# A minibinder against the regulatory protein GemA

A lysine on one helix of the target, the regulatory protein GemA from Enterobacterales, hydrogen-bonds to the binder's backbone just where a helix turns into a loop. Around it lie methionines and leucines, with further basic side chains toward the edges of the site.

Target sequence: MKCNLIRIVHTGKSRLGWDDDTYRDVLARLTGKRSASDCSATELEKVVTYMRTVGFAPTASYGRRPRVATGRKGMLSKIEALLAEAGRPWDYLDGIVERMLGEKKPVEWLNDDQVRKLMQMLIVDAKRHGRL

Starting binder, 73 residues: QTAMERQLELSEIDPERVYRGAQAVFSAFFQGPLSAEEAYYQDDEYIPPADEMMIEDYFDIRDRYEEWRAANQ

Every structure and change in binding described here is a computed prediction, and none has been observed experimentally. Each step makes replacements in the best binder so far, the incumbent, and is ranked against it.

## Helix 2 and the loops beyond it

Step 1 makes Phe29→Trp and ranks far worse. Phe29 lies against the target's Lys117 and hydrogen-bonds to it through the backbone. The variant has no reliable predicted pose, so it is only an inference that the larger indole fits poorly in these surroundings.

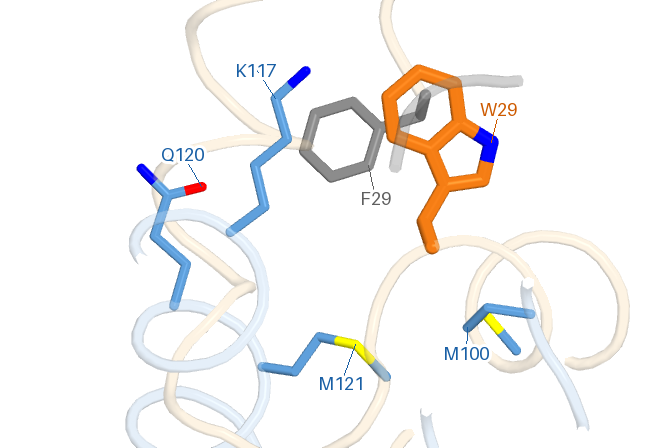
Phe29→Trp near the target's Lys117 and Met121, with the old side chain gray, the new one orange and target residues blue. Only one of the repeated predictions is pictured each time, with dashes for its possible hydrogen bonds; the discussion ignores those that don't recur across predictions.

Step 2 pairs Gly32→Ser with Glu45→Asn, and it too ranks far worse, with no dependable pose. Gly32 makes a backbone hydrogen bond to the target's Lys117, and Glu45 forms a salt bridge with the target's Lys78. Serine may restrict the turn and asparagine lacks the charge, so either could be responsible.

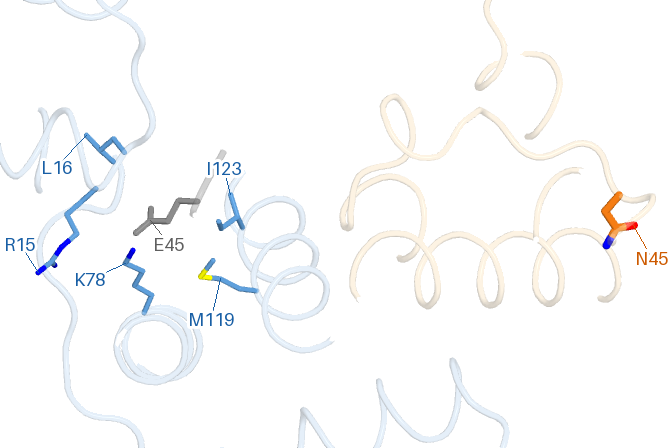
Glu45→Asn beside the target's Lys78, Met119 and Ile123.

Gln23→Leu and Phe29→Trp, in step 3, rank far worse. Gln23 only grazes the target's Arg99. The complex is again uncertain, so leucine at this position does not make up for the tryptophan.

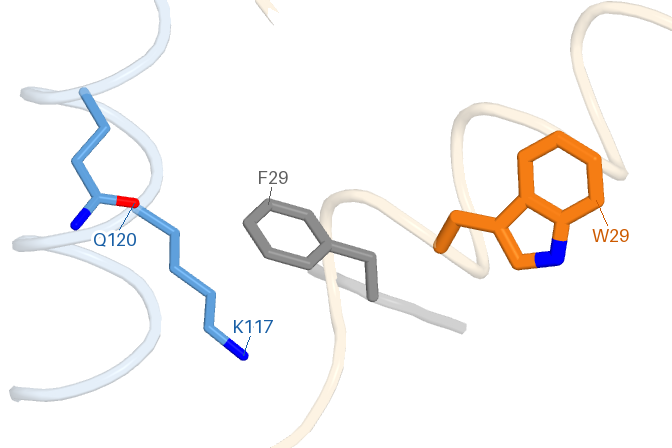
Phe29→Trp with the target's Lys117 and Gln120.

Step 4 combines Phe26→Met with Phe29→Trp and ranks far worse. Phe26 rests on the target's Met100 and Met121. No clear binding mode emerges, and since the tryptophan is costly by itself, the methionine's share cannot be read.

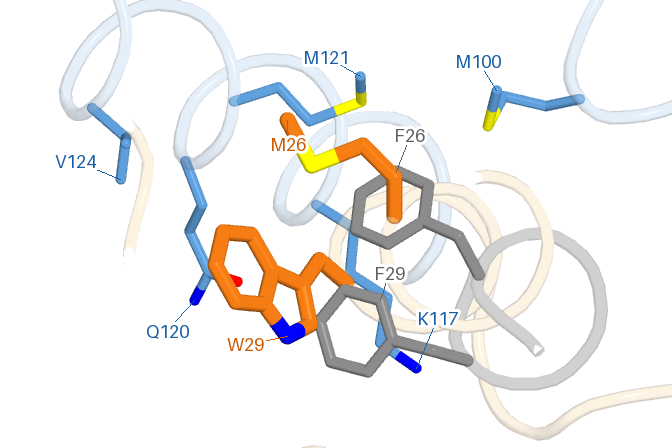
Phe26→Met and Phe29→Trp near the target's Met100, Lys117 and Met121.

## Helix 4 and the loop before it

In step 5, Glu56→Asp with Asp60→Asn ranks far worse. Both original residues meet the target's Arg128, Glu56 by a backbone hydrogen bond and Asp60 by a salt bridge. The variant cannot be placed reliably. Loss of the charge is a plausible cause, as is aspartate's weaker preference for a helix.

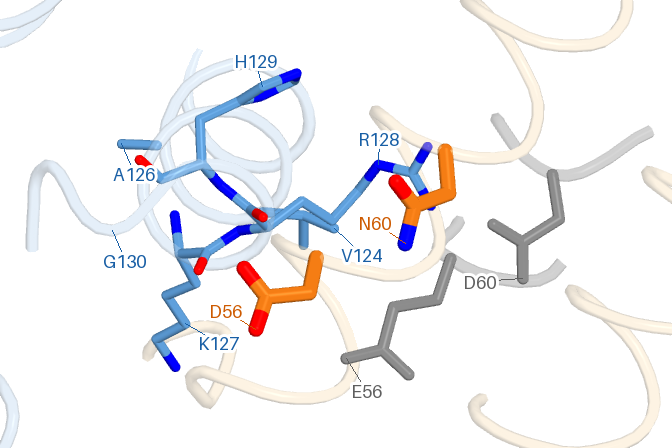
Glu56→Asp and Asp60→Asn near the target's Lys127 and Arg128.

Step 6, Asp43→Lys with Asp63→Asn, also ranks far worse and leaves the pose unresolved. The backbone of Asp43 hydrogen-bonds to the target's Arg116, while Asp63 pairs with the target's Arg128. Both replacements make the binder less negative, which probably suits this basic surface poorly.

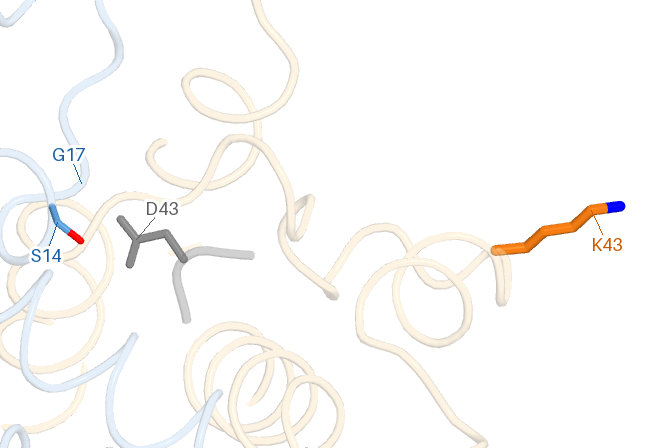
Asp43→Lys with the target's Ser14 and Gly17.

With Ile47→Glu and Phe59→Tyr, step 7 ranks far worse. Ile47 touches the target's Gln120 and Ile123, and Phe59 sits among the target's Met121, Val124, Asp125 and Arg128. Burying a carboxylate or a hydroxyl there could be costly, though there is no trustworthy structure to show it. The starting design remains the incumbent.

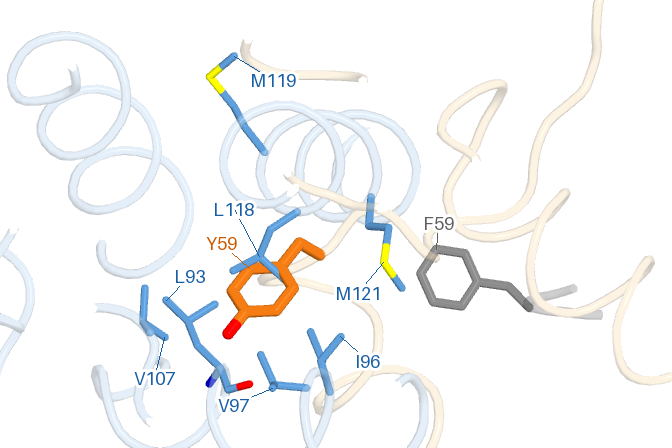
Phe59→Tyr with target residues including Leu118, Met119 and Met121.

## The central contacts and their flanks

Step 8 makes Phe29→Trp and Asp44→Pro, and ranks better. Asp44 lay against the target's Met75 and Met119. In a shifted pose, Pro44 keeps those partners, reaches the target's Thr70 and Arg116, and forms a backbone hydrogen bond to its Gln120. Trp29 retains the contacts with the target's Lys117 and extends to its Met121. Nearby, the binder's Gln23 gains a hydrogen bond to the target's backbone at Arg99, and the binder's Phe30 now also meets Lys117.

Only the proline separates this variant from step 1, so it accounts for the reversal. It may stiffen the loop in a shape that lets the indole fit, although its effect without the tryptophan is untested. Both replacements pass into the incumbent.

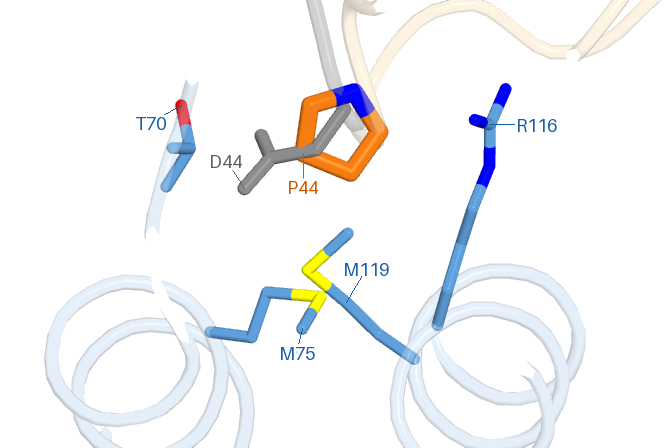
Asp44→Pro among the target's Thr70, Met75, Arg116 and Met119.

Phe30→Tyr and Glu52→Val rank far worse in step 9, giving no credible pose. Phe30 occupies a largely nonpolar patch that includes the target's Met100, Leu101 and Leu118, where a hydroxyl may lack a partner. Valine, meanwhile, cannot keep Glu52's salt bridge to the target's Lys127.

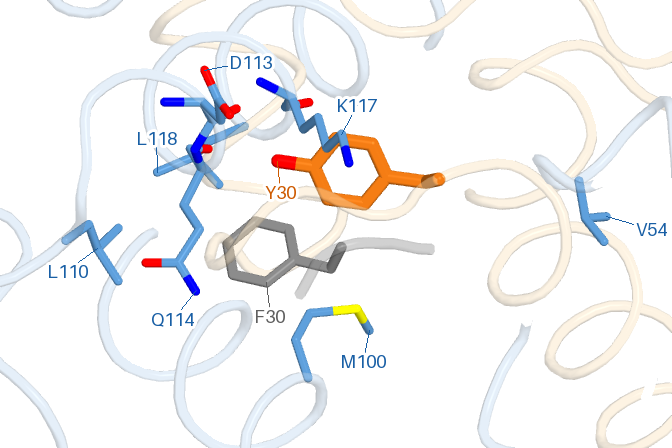
Phe30→Tyr near the target's Met100, Gln114, Lys117 and Leu118.

Step 10 tries Gln23→Leu with Pro44→Glu and ranks far worse. Leucine cannot make the glutamine's hydrogen bond to the target's Arg99, and glutamate puts a flexible acid where proline met the target's Met75 and Met119. The pose is uncertain, as in step 3, which likewise had Leu23, Trp29 and an acid at binder position 44.

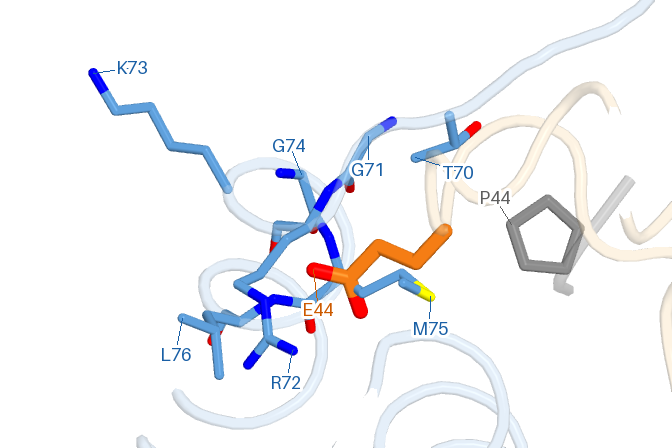
Pro44→Glu beside the target's stretch from Thr70 to Leu76.

In step 11, Ile55→Thr plus Phe59→Tyr ranks far worse, without a settled complex. Ile55 and Phe59 both cover the target's Val124, and each replacement brings a hydroxyl to that hydrophobic contact. Added polarity may be the cause, but neither change is isolated.

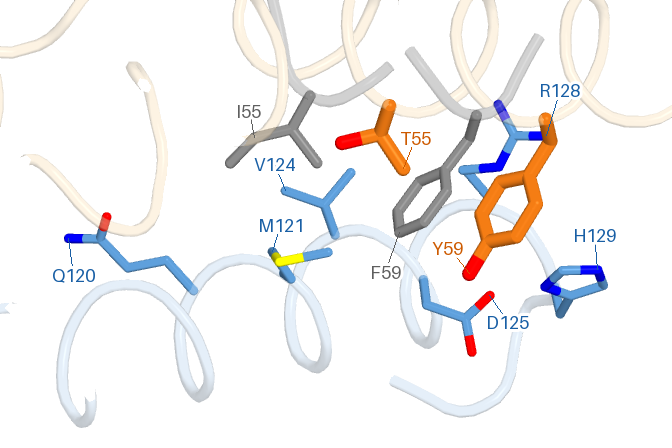
Ile55→Thr and Phe59→Tyr facing the target's Met121, Val124 and Arg128.

Step 12, Trp29→Gln with Glu38→Trp, ranks far worse. It removes the indole from the target's Lys117 and Met121, along with a glutamate that lies on the target's Arg116 and hydrogen-bonds to its Gln120. With no reliable pose, lost contacts and added bulk both remain possible explanations.

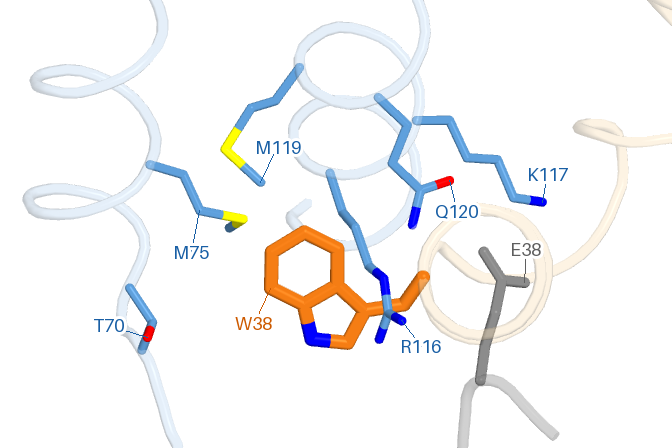
Glu38→Trp near the target's Arg116, Met119 and Gln120.

Phe26→Met alone, in step 13, ranks far worse. The phenylalanine ring spans the target's Met100 and Met121, and without it the binder has no well-defined placement. This incumbent seems to depend on the larger, more rigid side chain.

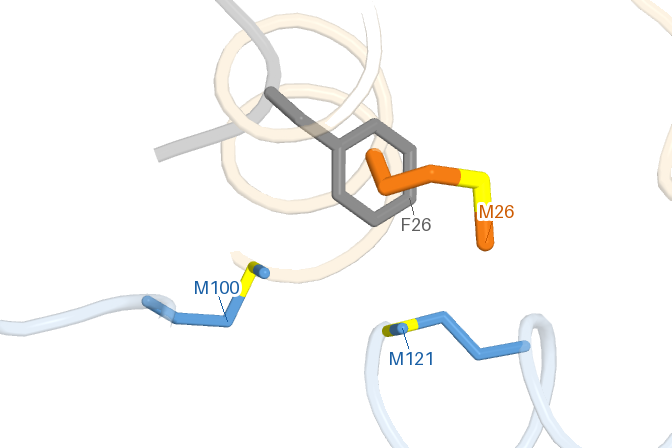
Phe26→Met opposite the target's Met100 and Met121.

## Along the binder's helical faces

Step 14 introduces Gln23→Leu and Asp51→Val, and ranks better. Leu23 trades the hydrogen bond to the target's Arg99 for packing against that residue. Asp51 had no consistent partner, whereas Val51 touches the target's Thr53. The pose shifts, bringing the binder's Trp29, Leu34 and Met54 against the target's Val54, Arg116 and Tyr50, respectively. A broader nonpolar contact may explain the gain, though neither replacement can claim it alone. Both are carried forward.

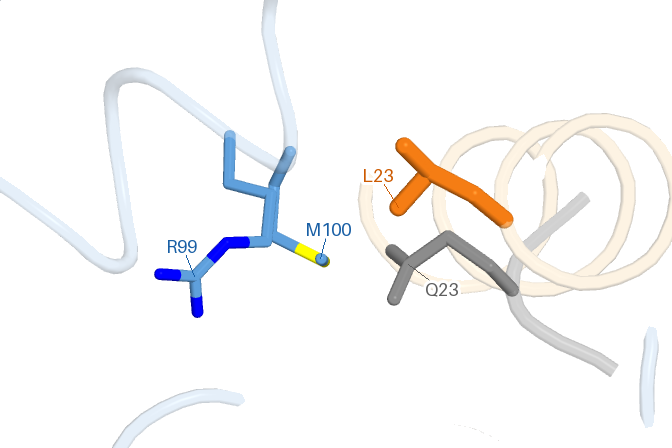
Gln23→Leu beside the target's Arg99 and Met100.

Ala36→Leu with Ile55→Phe ranks far worse in step 15. Each larger residue keeps its target partners: Tyr62 for Leu36, and Gln120, Met121 and Val124 for Phe55. Elsewhere, the binder's Ile47 gains contact with Val124, but Trp29 leaves the target's Met121, Val51 leaves the target's Thr53, and Glu52 loses its salt bridge to the target's Lys127. The extra bulk may wedge the neighbouring surfaces apart.

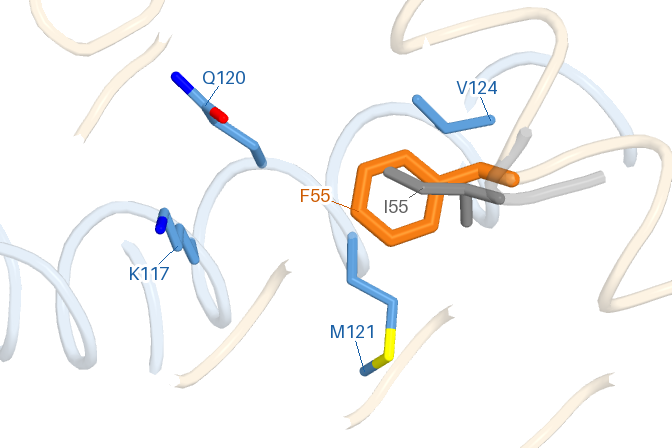
Ile55→Phe against the target's Gln120, Met121 and Val124.

Step 16 makes Asp63→Trp, which ranks far worse and yields no dependable pose. A bulky neutral ring takes the place of an acid paired with the target's Arg128, suggesting that this position needs the charge, a small side chain or both.

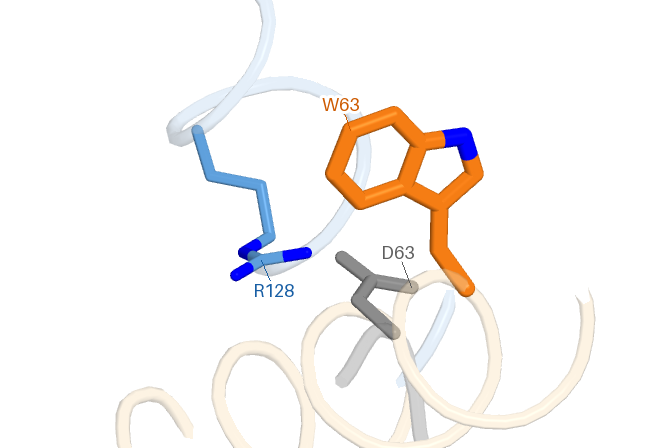
Asp63→Trp next to the target's Arg128.

Step 17 returns to Phe26→Met, which ranks better and joins the incumbent. Methionine meets the target's Met100 and Met121 just as phenylalanine did, so the contacts do not explain the gain. The variant differs from step 13 only by Leu23 and Val51, and a flexible side chain may suit the pose that came with them.

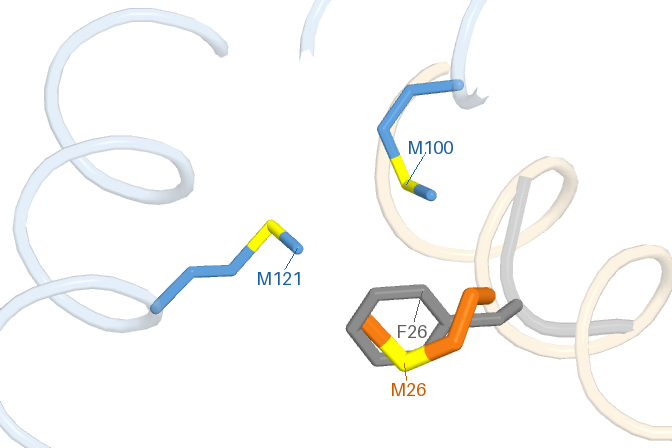
Phe26→Met with the target's Met100 and Met121.

## The whole interface

The best design is that of step 17, carrying Gln23→Leu, Phe26→Met, Phe29→Trp, Asp44→Pro and Asp51→Val. It ranks far better than the start, and its interface is predicted with confidence.

Final sequence: QTAMERQLELSEIDPERVYRGALAVMSAWFQGPLSAEEAYYQDPEYIPPAVEMMIEDYFDIRDRYEEWRAANQ

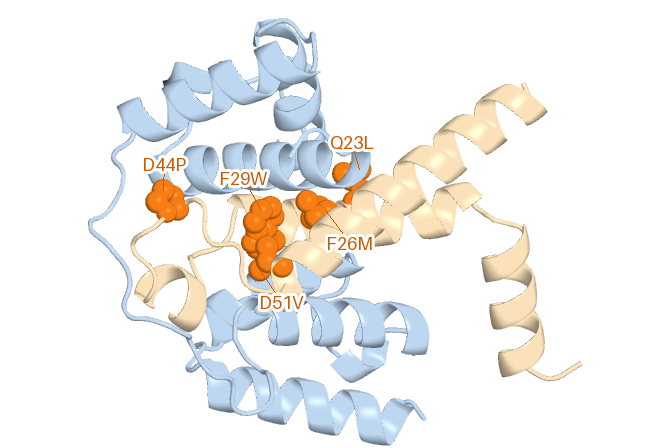
The final complex, with the target pale blue, the binder pale orange and side chains that differ from the start as orange spheres.

The predictions favor a hydrophobic centre, with the binder's Met26, Trp29 and Phe30 covering the target's Met100, Lys117, Leu118 and Met121, and the binder's Ile47, Ile55 and Phe59 around the target's Ile123 and Val124. They favor proline at binder position 44, and Leu23 with Val51 at the margins. These preferences depend on context: Trp29 ranks well only alongside Pro44, and Met26 only once Leu23 and Val51 are present.

Around that centre, the favored designs keep the backbone hydrogen bonds to the target's Lys117 and Gln120, and set binder acids against target bases: Glu45 with Lys78, Glu52 with Lys127, and Asp60 and Asp63 with Arg128. Although most of the evidence comes from paired replacements, the predictions argue against removing those acids, adding polar groups at binder positions 30, 47, 55 and 59, or enlarging positions 36 and 55 together.